The target is a bacterial protein annotated as L-asparaginase/GlutRNAGln amidotransferase subunit D.

Target sequence: MHRVHLITTGGTIEKRYVEQDGSMENTVPQIRRCLSMLRLPDTAITVEELMNIDSLVMTNDHRKLIAERVLAQATEGTPVLVTHGTDTVVETGKVVAETLAQHSAAATVPVVFTGAMTPFGIEGSDALQNLTEALLATRMLPGGVYLAFHGQVFPIANVRKDRENSRFLRID

Starting minibinder sequence: SKESEEIQELLLEAFQILMKALGKGVITKDEVKEIERLIKELRKKAGDNEEIRSTIDNMEYFFKQLMANFPIQ

This is the structural model for those sequences.
């Protein structure tokens, strides 16, 4: 049995399409709907709905809280998946990496960030793809902090967002 | 460490090939050969490291599932 702890923090992967007269989150979170569509007989996923914040307005205190919750699971030996808005996911990933580097018990588990460009439930959405790929990454990568996105995976220290082309690029 | 970084790079490379194959619904003969090469190299570098060996085992299991269920081209 592969065990994964999923921490949700917000972003497009959590957004729900609503009528033009308003936008609200008043139903089952979108990530749980994505998970219910997956057939994962060998994987046990626990979900921690930590926050639901646009990553552009996320504070350093928010990122430190995410790192604390990641550390708690990583020290138990549990791989961690974090859903996050793409605009500042690399910033949070670096805070998490810095936090884990101070705790050797956490060094052996993969921590995988992901997000989405298009909300789940819209035709052509990348949410289910990114979630599935990130779940596989938690099974197949060594200890470290990573971003899984659009069929690619990056160590968090070696990635930046290319805003002009709406993609992520490996950097050295 | 240098050896740790090499193992991470090899695992990332193998994972990338597997994800590409998964997205296509087919696995090419060249991809099969490259995964086999990467797994062999990874096992040599892993030595007695049980965590890395377990990670390689997971990757090899998934690879075998793809080969059994996807067309090989």
């Amino acid at each position: 049995m592969h065990r994964v702890h999923l921490i949700t923090t917000g972003g497009t992967i959590e957004k729900r399409y609503v009528e033009q007269d308003g936008s609200m989150e008043n139903t089952v979170p979108q990530i749980r709907r994505c998970l219910s569509m997956l057939r994962l007989p060998d994987t046990a996923i626990t979900v921690e709905e930590l926050m639901n914040i646009d990553s552009l307005v996320m504070t350093n205190d928010h990122r430190k809280l995410i790192a604390e919750r990641v550390l708690a699971q990583a020290t138990e030996g549990t791989p961690v998946l974090v859903t996050h808005g793409t605009d500042t996911v690399v910033e949070t990933g670096k805070v998490v990496a810095e936090t884990l580097a101070q705790h050797s018990a956490a060094a052996t588990v993969p921590v995988v960030f992901t997000g989405a460009m298009t909300p789940f439930g819209i035709e052509g959405s990348d949410a289910l793809q990114n979630l599935t790929e990130a779940l596989l990454a938690t099974r197949m990568l060594p200890g470290g902090v990573y971003l899984a996105f659009h069929g690619q995976v990056f160590p968090i220290a070696n990635v930046r967002k290319d805003r002009e082309n709406s993609r992520f690029l490996r950097i050295d | 460490s240098k050896e740790s970084e090499e193992i991470q790079e090899l695992l990332l490379e193998a994972f990338q090939i597997l994800m590409k194959a998964l997205g296509k619904g087919v696995i090419t003969k060249d991809e099969v050969k490259e995964i086999e090469r990467l797994i062999k190299e990874l096992r040599k570098k892993a030595g007695d490291n049980e965590e890395i060996r377990s990670t390689i085992d997971n990757m090899e299991y998934f690879f075998k599932q793809l080969m059994a269920n996807f067309p090989i081209q």

Every structure and every effect on binding described here comes from computation, not from measurement.

Q: What happens when the starting binder, the first baseline, takes E51I and F62A in its third helix?

A: Predicted affinity falls. E51 lies against the target's T108, and F62 covers its L136 and M140. Alanine probably leaves that greasy patch exposed, but the edited binder cannot be placed reliably, and either edit could be responsible.

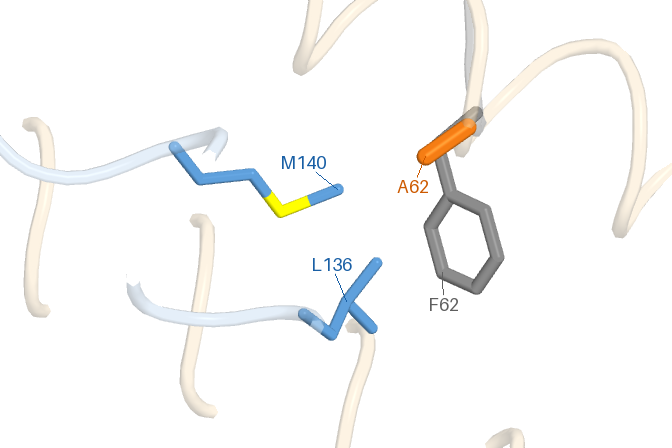
F62A is shown beside the target's L136 and M140, with the old side chain gray, the new one orange and target residues blue. The close-ups each come from a single predicted structure, whose polar contacts are dashed; the description keeps to bonds found in a majority of the models.

Q: How does L12F, in the binder's first helix, fare?

A: It is predicted to destabilize the complex. L12 nestles among the target's L141, Y146, V153 and P155. Phenylalanine is also hydrophobic, but its rigid ring may not fit there, and no dependable binding arrangement emerges.

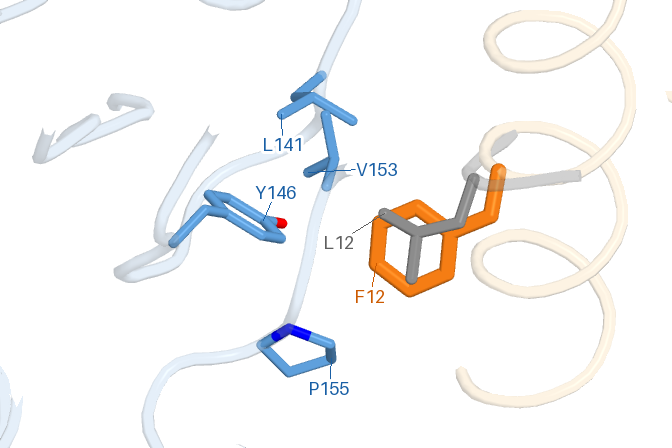
L12F is shown with the target's L141, Y146, V153 and P155.

Q: What do Q8A and E51R do together?

A: Computed binding goes down. The binder's Q8 rests against the target's P142 and Y146 and hydrogen-bonds to the latter, which alanine's side chain cannot do. E51R also reverses a charge beside the target's T108. The new contacts are uncertain, and the two effects cannot be separated.

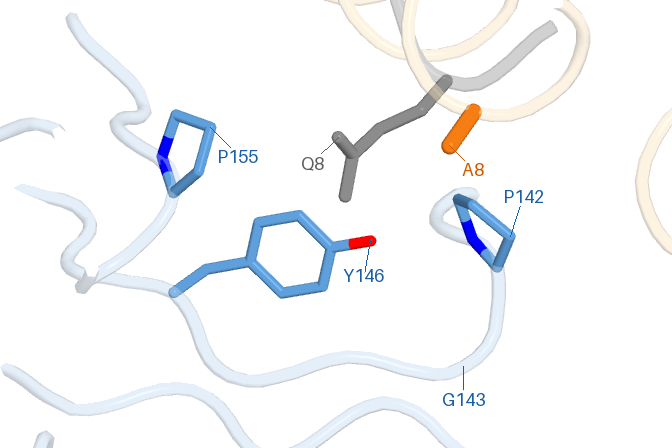
Q8A is shown with the target's P142, G143, Y146 and P155.

Q: What about I35V, in the binder's second helix?

A: Predicted affinity is essentially unchanged. Neither isoleucine nor valine makes lasting contact with the target here, so trimming a methyl group plausibly matters little. The baseline keeps I35.

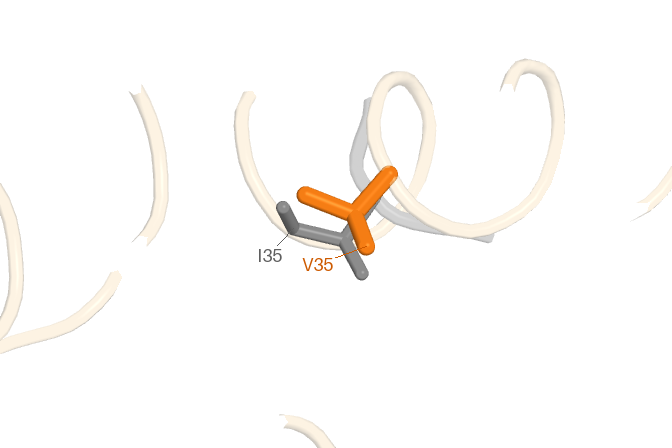
I35V is shown, with no target residue near enough to draw.

Q: How does the first helix respond to L18G and M19Q?

A: The result is a large predicted loss. The binder's M19 lies against the target's E133 and L136, while L18 has no regular partner on the target. Glutamine may suit L136 less well than methionine does, and glycine tends to weaken helices. Either could explain why this design has no clear placement.

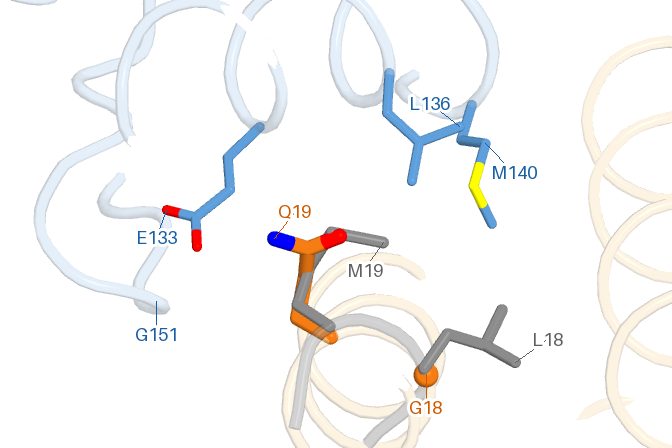
M19Q and L18G are shown with the target's E133, L136, M140 and G151.

Q: What comes of pairing L12D with F62W?

A: The pair is predicted to diminish binding sharply. Aspartate brings a charge to the largely nonpolar site around the target's L141 and V153, where shedding water would be costly. Tryptophan adds bulk where F62 meets the target's L136 and M140. Both are plausible causes, and the modelled complex is too uncertain to tell more.

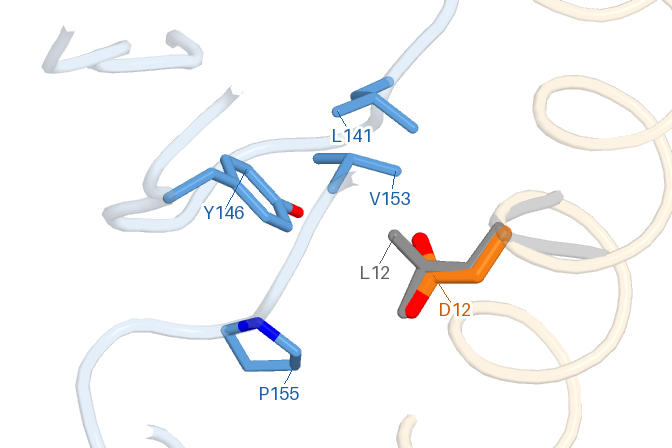
L12D, laid onto the baseline's pose, is shown with the target's L141, Y146, V153 and P155.

Q: What does L12W do by itself?

A: Computed binding goes down steeply, and the binder's position becomes uncertain. Tryptophan is bulkier still than phenylalanine and fares worse. This suggests that the space among the target's L141, Y146, V153 and P155 has room for leucine but little more.

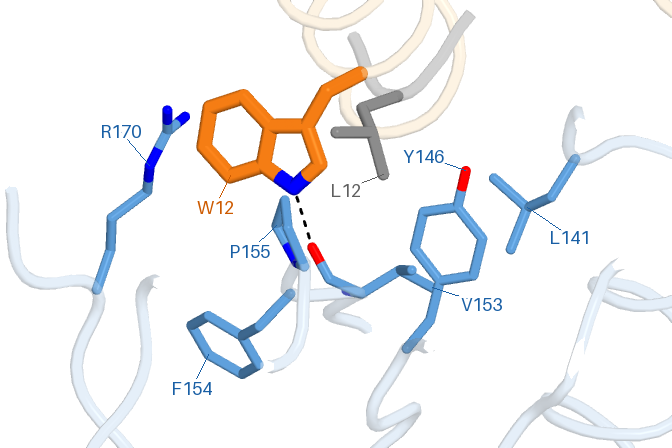
L12W is shown with the target's L141, Y146, V153, F154, P155 and R170.

Q: How does Q16E, in the first helix, turn out?

A: It brings a large predicted gain and becomes the baseline. Like glutamine, the binder's E16 lies against the target's Q152 and V153 and hydrogen-bonds to the V153 backbone. Nearby, the binder's M19 now also reaches the target's G151. A carboxylate may accept a backbone hydrogen bond more strongly than an amide of the same length, though such similar contacts do not fully explain the gain.

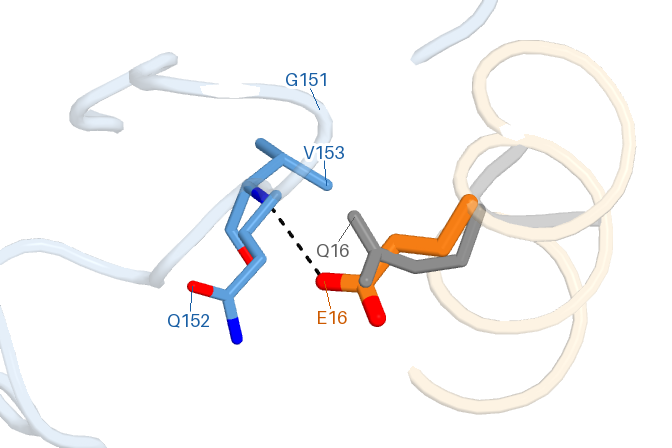
Q16E is shown with the target's G151, Q152 and V153.

Q: What follows from E16Y with M19F?

A: Predicted affinity falls a long way. Tyrosine replaces the carboxylate at the target's V153 backbone, and phenylalanine replaces a flexible chain that fits against its E133, L136 and G151. One or both rings may be too bulky, though the model offers no trustworthy arrangement in which to check.

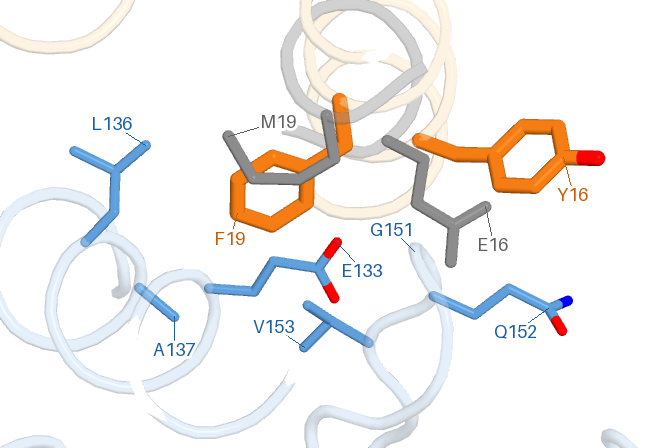
M19F and E16Y are shown with the target's E133, L136, A137, G151, Q152 and V153.

Q: What is the effect of N58L, in the third helix?

A: It is predicted to destabilize the complex severely. The binder's N58 leans on the target's R139 and hydrogen-bonds to its backbone. Leucine is similar in size but has no polar group. Losing that bond is therefore a likely cause, although the new contacts are unresolved.

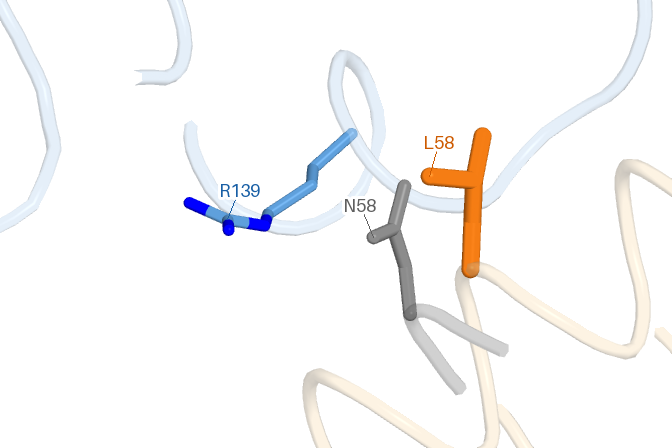
N58L is shown with the target's R139.

Q: How do F15W and F62M fare together?

A: They give a large predicted loss, with no convincing placement on the target. The binder's F15 sits against the target's L136, A137, M140 and V153, and F62 shares L136 and M140. Tryptophan may crowd this patch, or methionine may cover it less well than a flat ring.

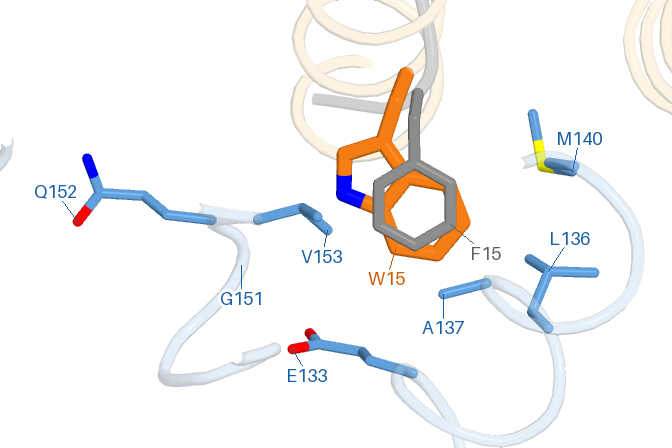
F15W is shown with target residues including L136, A137, M140 and V153.

Q: What happens with Q8R and T55A?

A: The pair is predicted to boost binding, and both edits join the baseline. The binder's R8 keeps glutamine's contacts with the target's P142 and Y146, including the hydrogen bond to Y146, and adds a bond to the G143 backbone. A55 still touches the target's M140 but loses threonine's contact with its L141. Arginine's reach may help, as may alanine's preference for helices, but neither edit is tested alone.

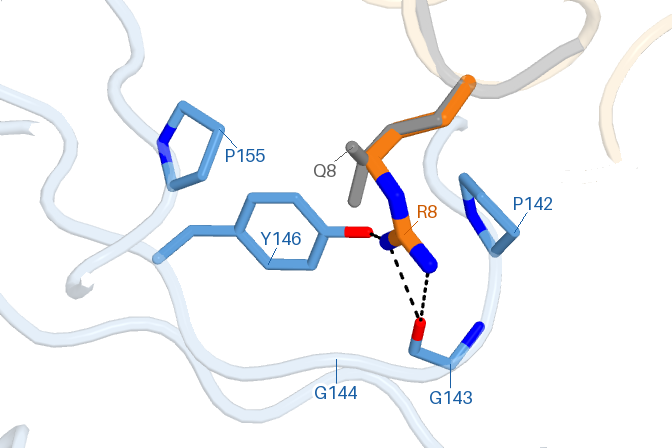
Q8R is shown with the target's P142, G143, G144, Y146 and P155.

Q: What do R8V and L11W do to this baseline?

A: Computed binding goes down markedly, and the fit to the target is left in doubt. Valine cannot make R8's side-chain hydrogen bonds to the target's G143 and Y146. Tryptophan may also be too large where L11 meets the target's P142. Their shares of the loss are unknown.

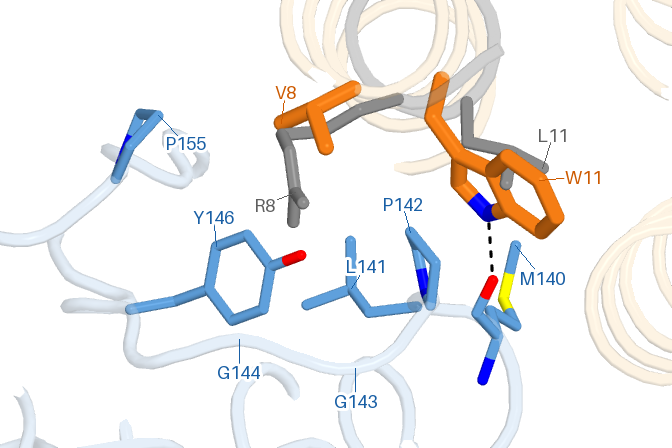
L11W and R8V are shown with target residues including L141, P142, G143 and Y146.

Q: How does L12F fare alongside E16A?

A: Predicted affinity falls sharply, and no reliable complex is found. Phenylalanine, already unfavorable alone, again takes leucine's place by the target's L141, Y146, V153 and P155. Alanine also removes the group that bonds to the V153 backbone, which probably adds to the cost.

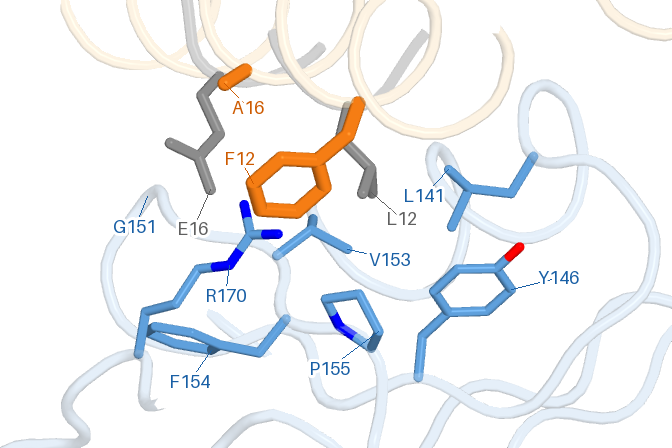
L12F and E16A are shown with target residues including L141, Y146, G151, V153 and P155.

Q: What does E16D do?

A: It is predicted to diminish binding greatly. The binder's D16 keeps the charge and the hydrogen bond to the target's V153 backbone, but no longer fits closely against Q152 and V153. Aspartate is one methylene shorter than glutamate, so length appears to matter here as well as charge.

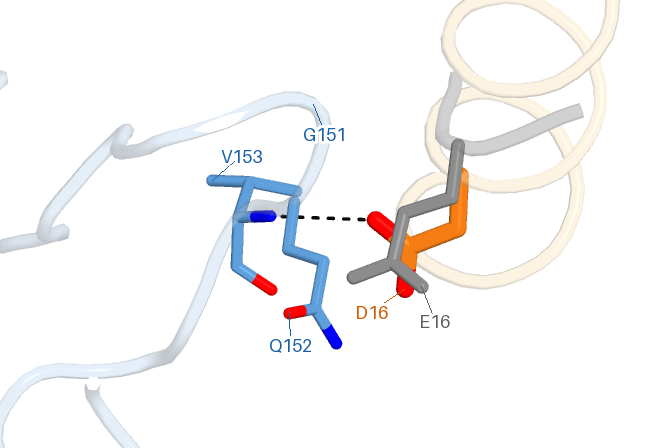
E16D is shown with the target's G151, Q152 and V153.

Q: What about M59F, in the third helix?

A: A large predicted loss follows. The binder's M59 rests against the target's M140, as do F15, A55 and F62. Methionine can bend to fit among such neighbors, whereas a stiff ring may push them apart. This is an inference, since the edited complex is poorly defined.

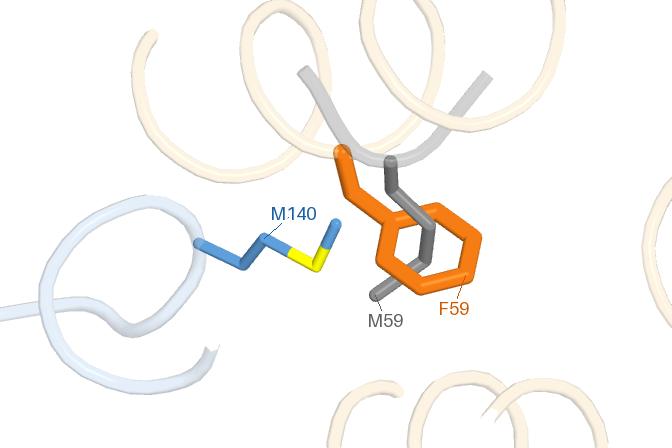
M59F is shown with the target's M140.

Q: How do L11V and F15M turn out?

A: They are predicted to destabilize the complex substantially. The binder's V11 keeps the target's P142 and adds L141. M15 keeps the target's A137 and M140 and gains L141, but loses L136 and V153. Elsewhere, the binder's R8 loses its bond to G143, L12 loses L141 and E16 loses Q152. The smaller side chains may let the whole helix settle differently, though neither edit can be singled out.

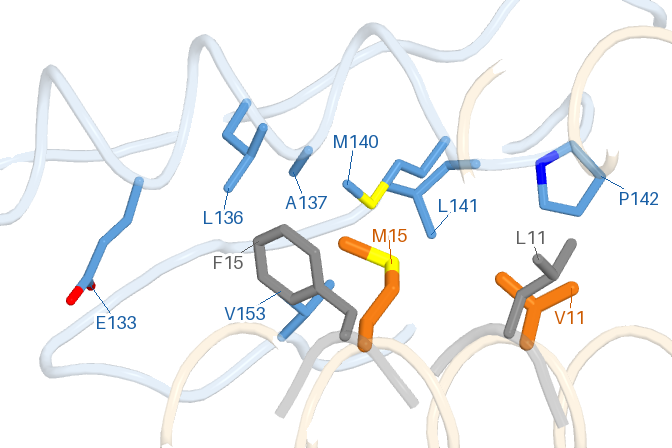
F15M and L11V are shown with the target's E133, L136, A137, M140, L141, P142 and V153.

Q: What comes of L22R with E31Q?

A: Computed binding goes up, and both edits enter the baseline. In the binder's first helix, L22 only grazes the target's L136, whereas R22 forms a salt bridge with its E133. Position 31, in the second helix, stays clear of the target with either residue. The salt bridge is the likelier cause, but E31Q also removes a negative charge and may contribute.

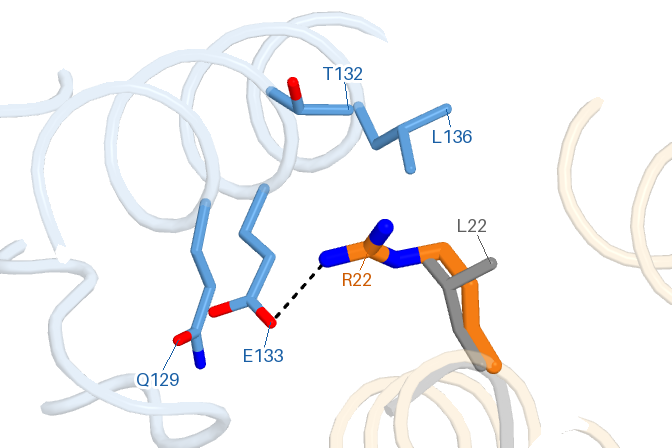
L22R is shown with the target's Q129, T132, E133 and L136.

The best design overall carries Q8R, Q16E, L22R, E31Q and T55A. Its interface is modelled with confidence, and its predicted affinity is far above that of the start.

Final sequence: SKESEEIRELLLEAFEILMKARGKGVITKDQVKEIERLIKELRKKAGDNEEIRSAIDNMEYFFKQLMANFPIQ

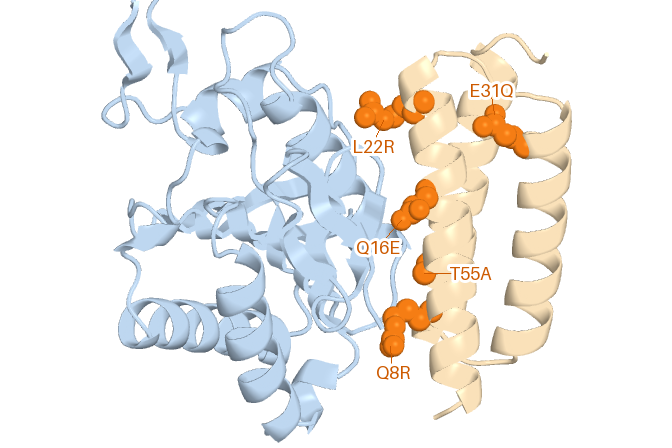
The final complex is shown with the target pale blue, the binder pale orange and the side chains that differ from the start as orange spheres.

Q: What does this target want from a binder?

A: The predictions favor closely fitted hydrophobic side chains from the first and third helices. Leucine suits binder position 12, among the target's L141, Y146, V153 and P155. The binder's F15, M19, A55, M59 and F62 together cover the patch around the target's L136 and M140, while L11 meets its P142. Of these, only positions 12 and 59 are edited alone, so the other preferences are less certain.

Around that core, the predictions favor polar groups with the right reach: glutamate at binder position 16 for the target's V153 backbone, and asparagine at 58 for its R139 backbone. Arginine at 22 pairs with the target's E133, and arginine at 8 lies along its P142 and Y146, although R8's earlier hydrogen bonds are not seen in the final model. Each arginine arrives with a second edit. The binder's E9, never edited, pairs with the target's R170, and E51 finishes against its T108 and P142, bonded to the G143 backbone.

The predictions argue against aromatic rings at binder positions 12 and 59, a shorter acid at 16 and leucine in place of N58. On evidence from paired edits only, they also discourage a charge at 12, larger rings at 11, 15, 16 and 19, and giving up either F15 or F62.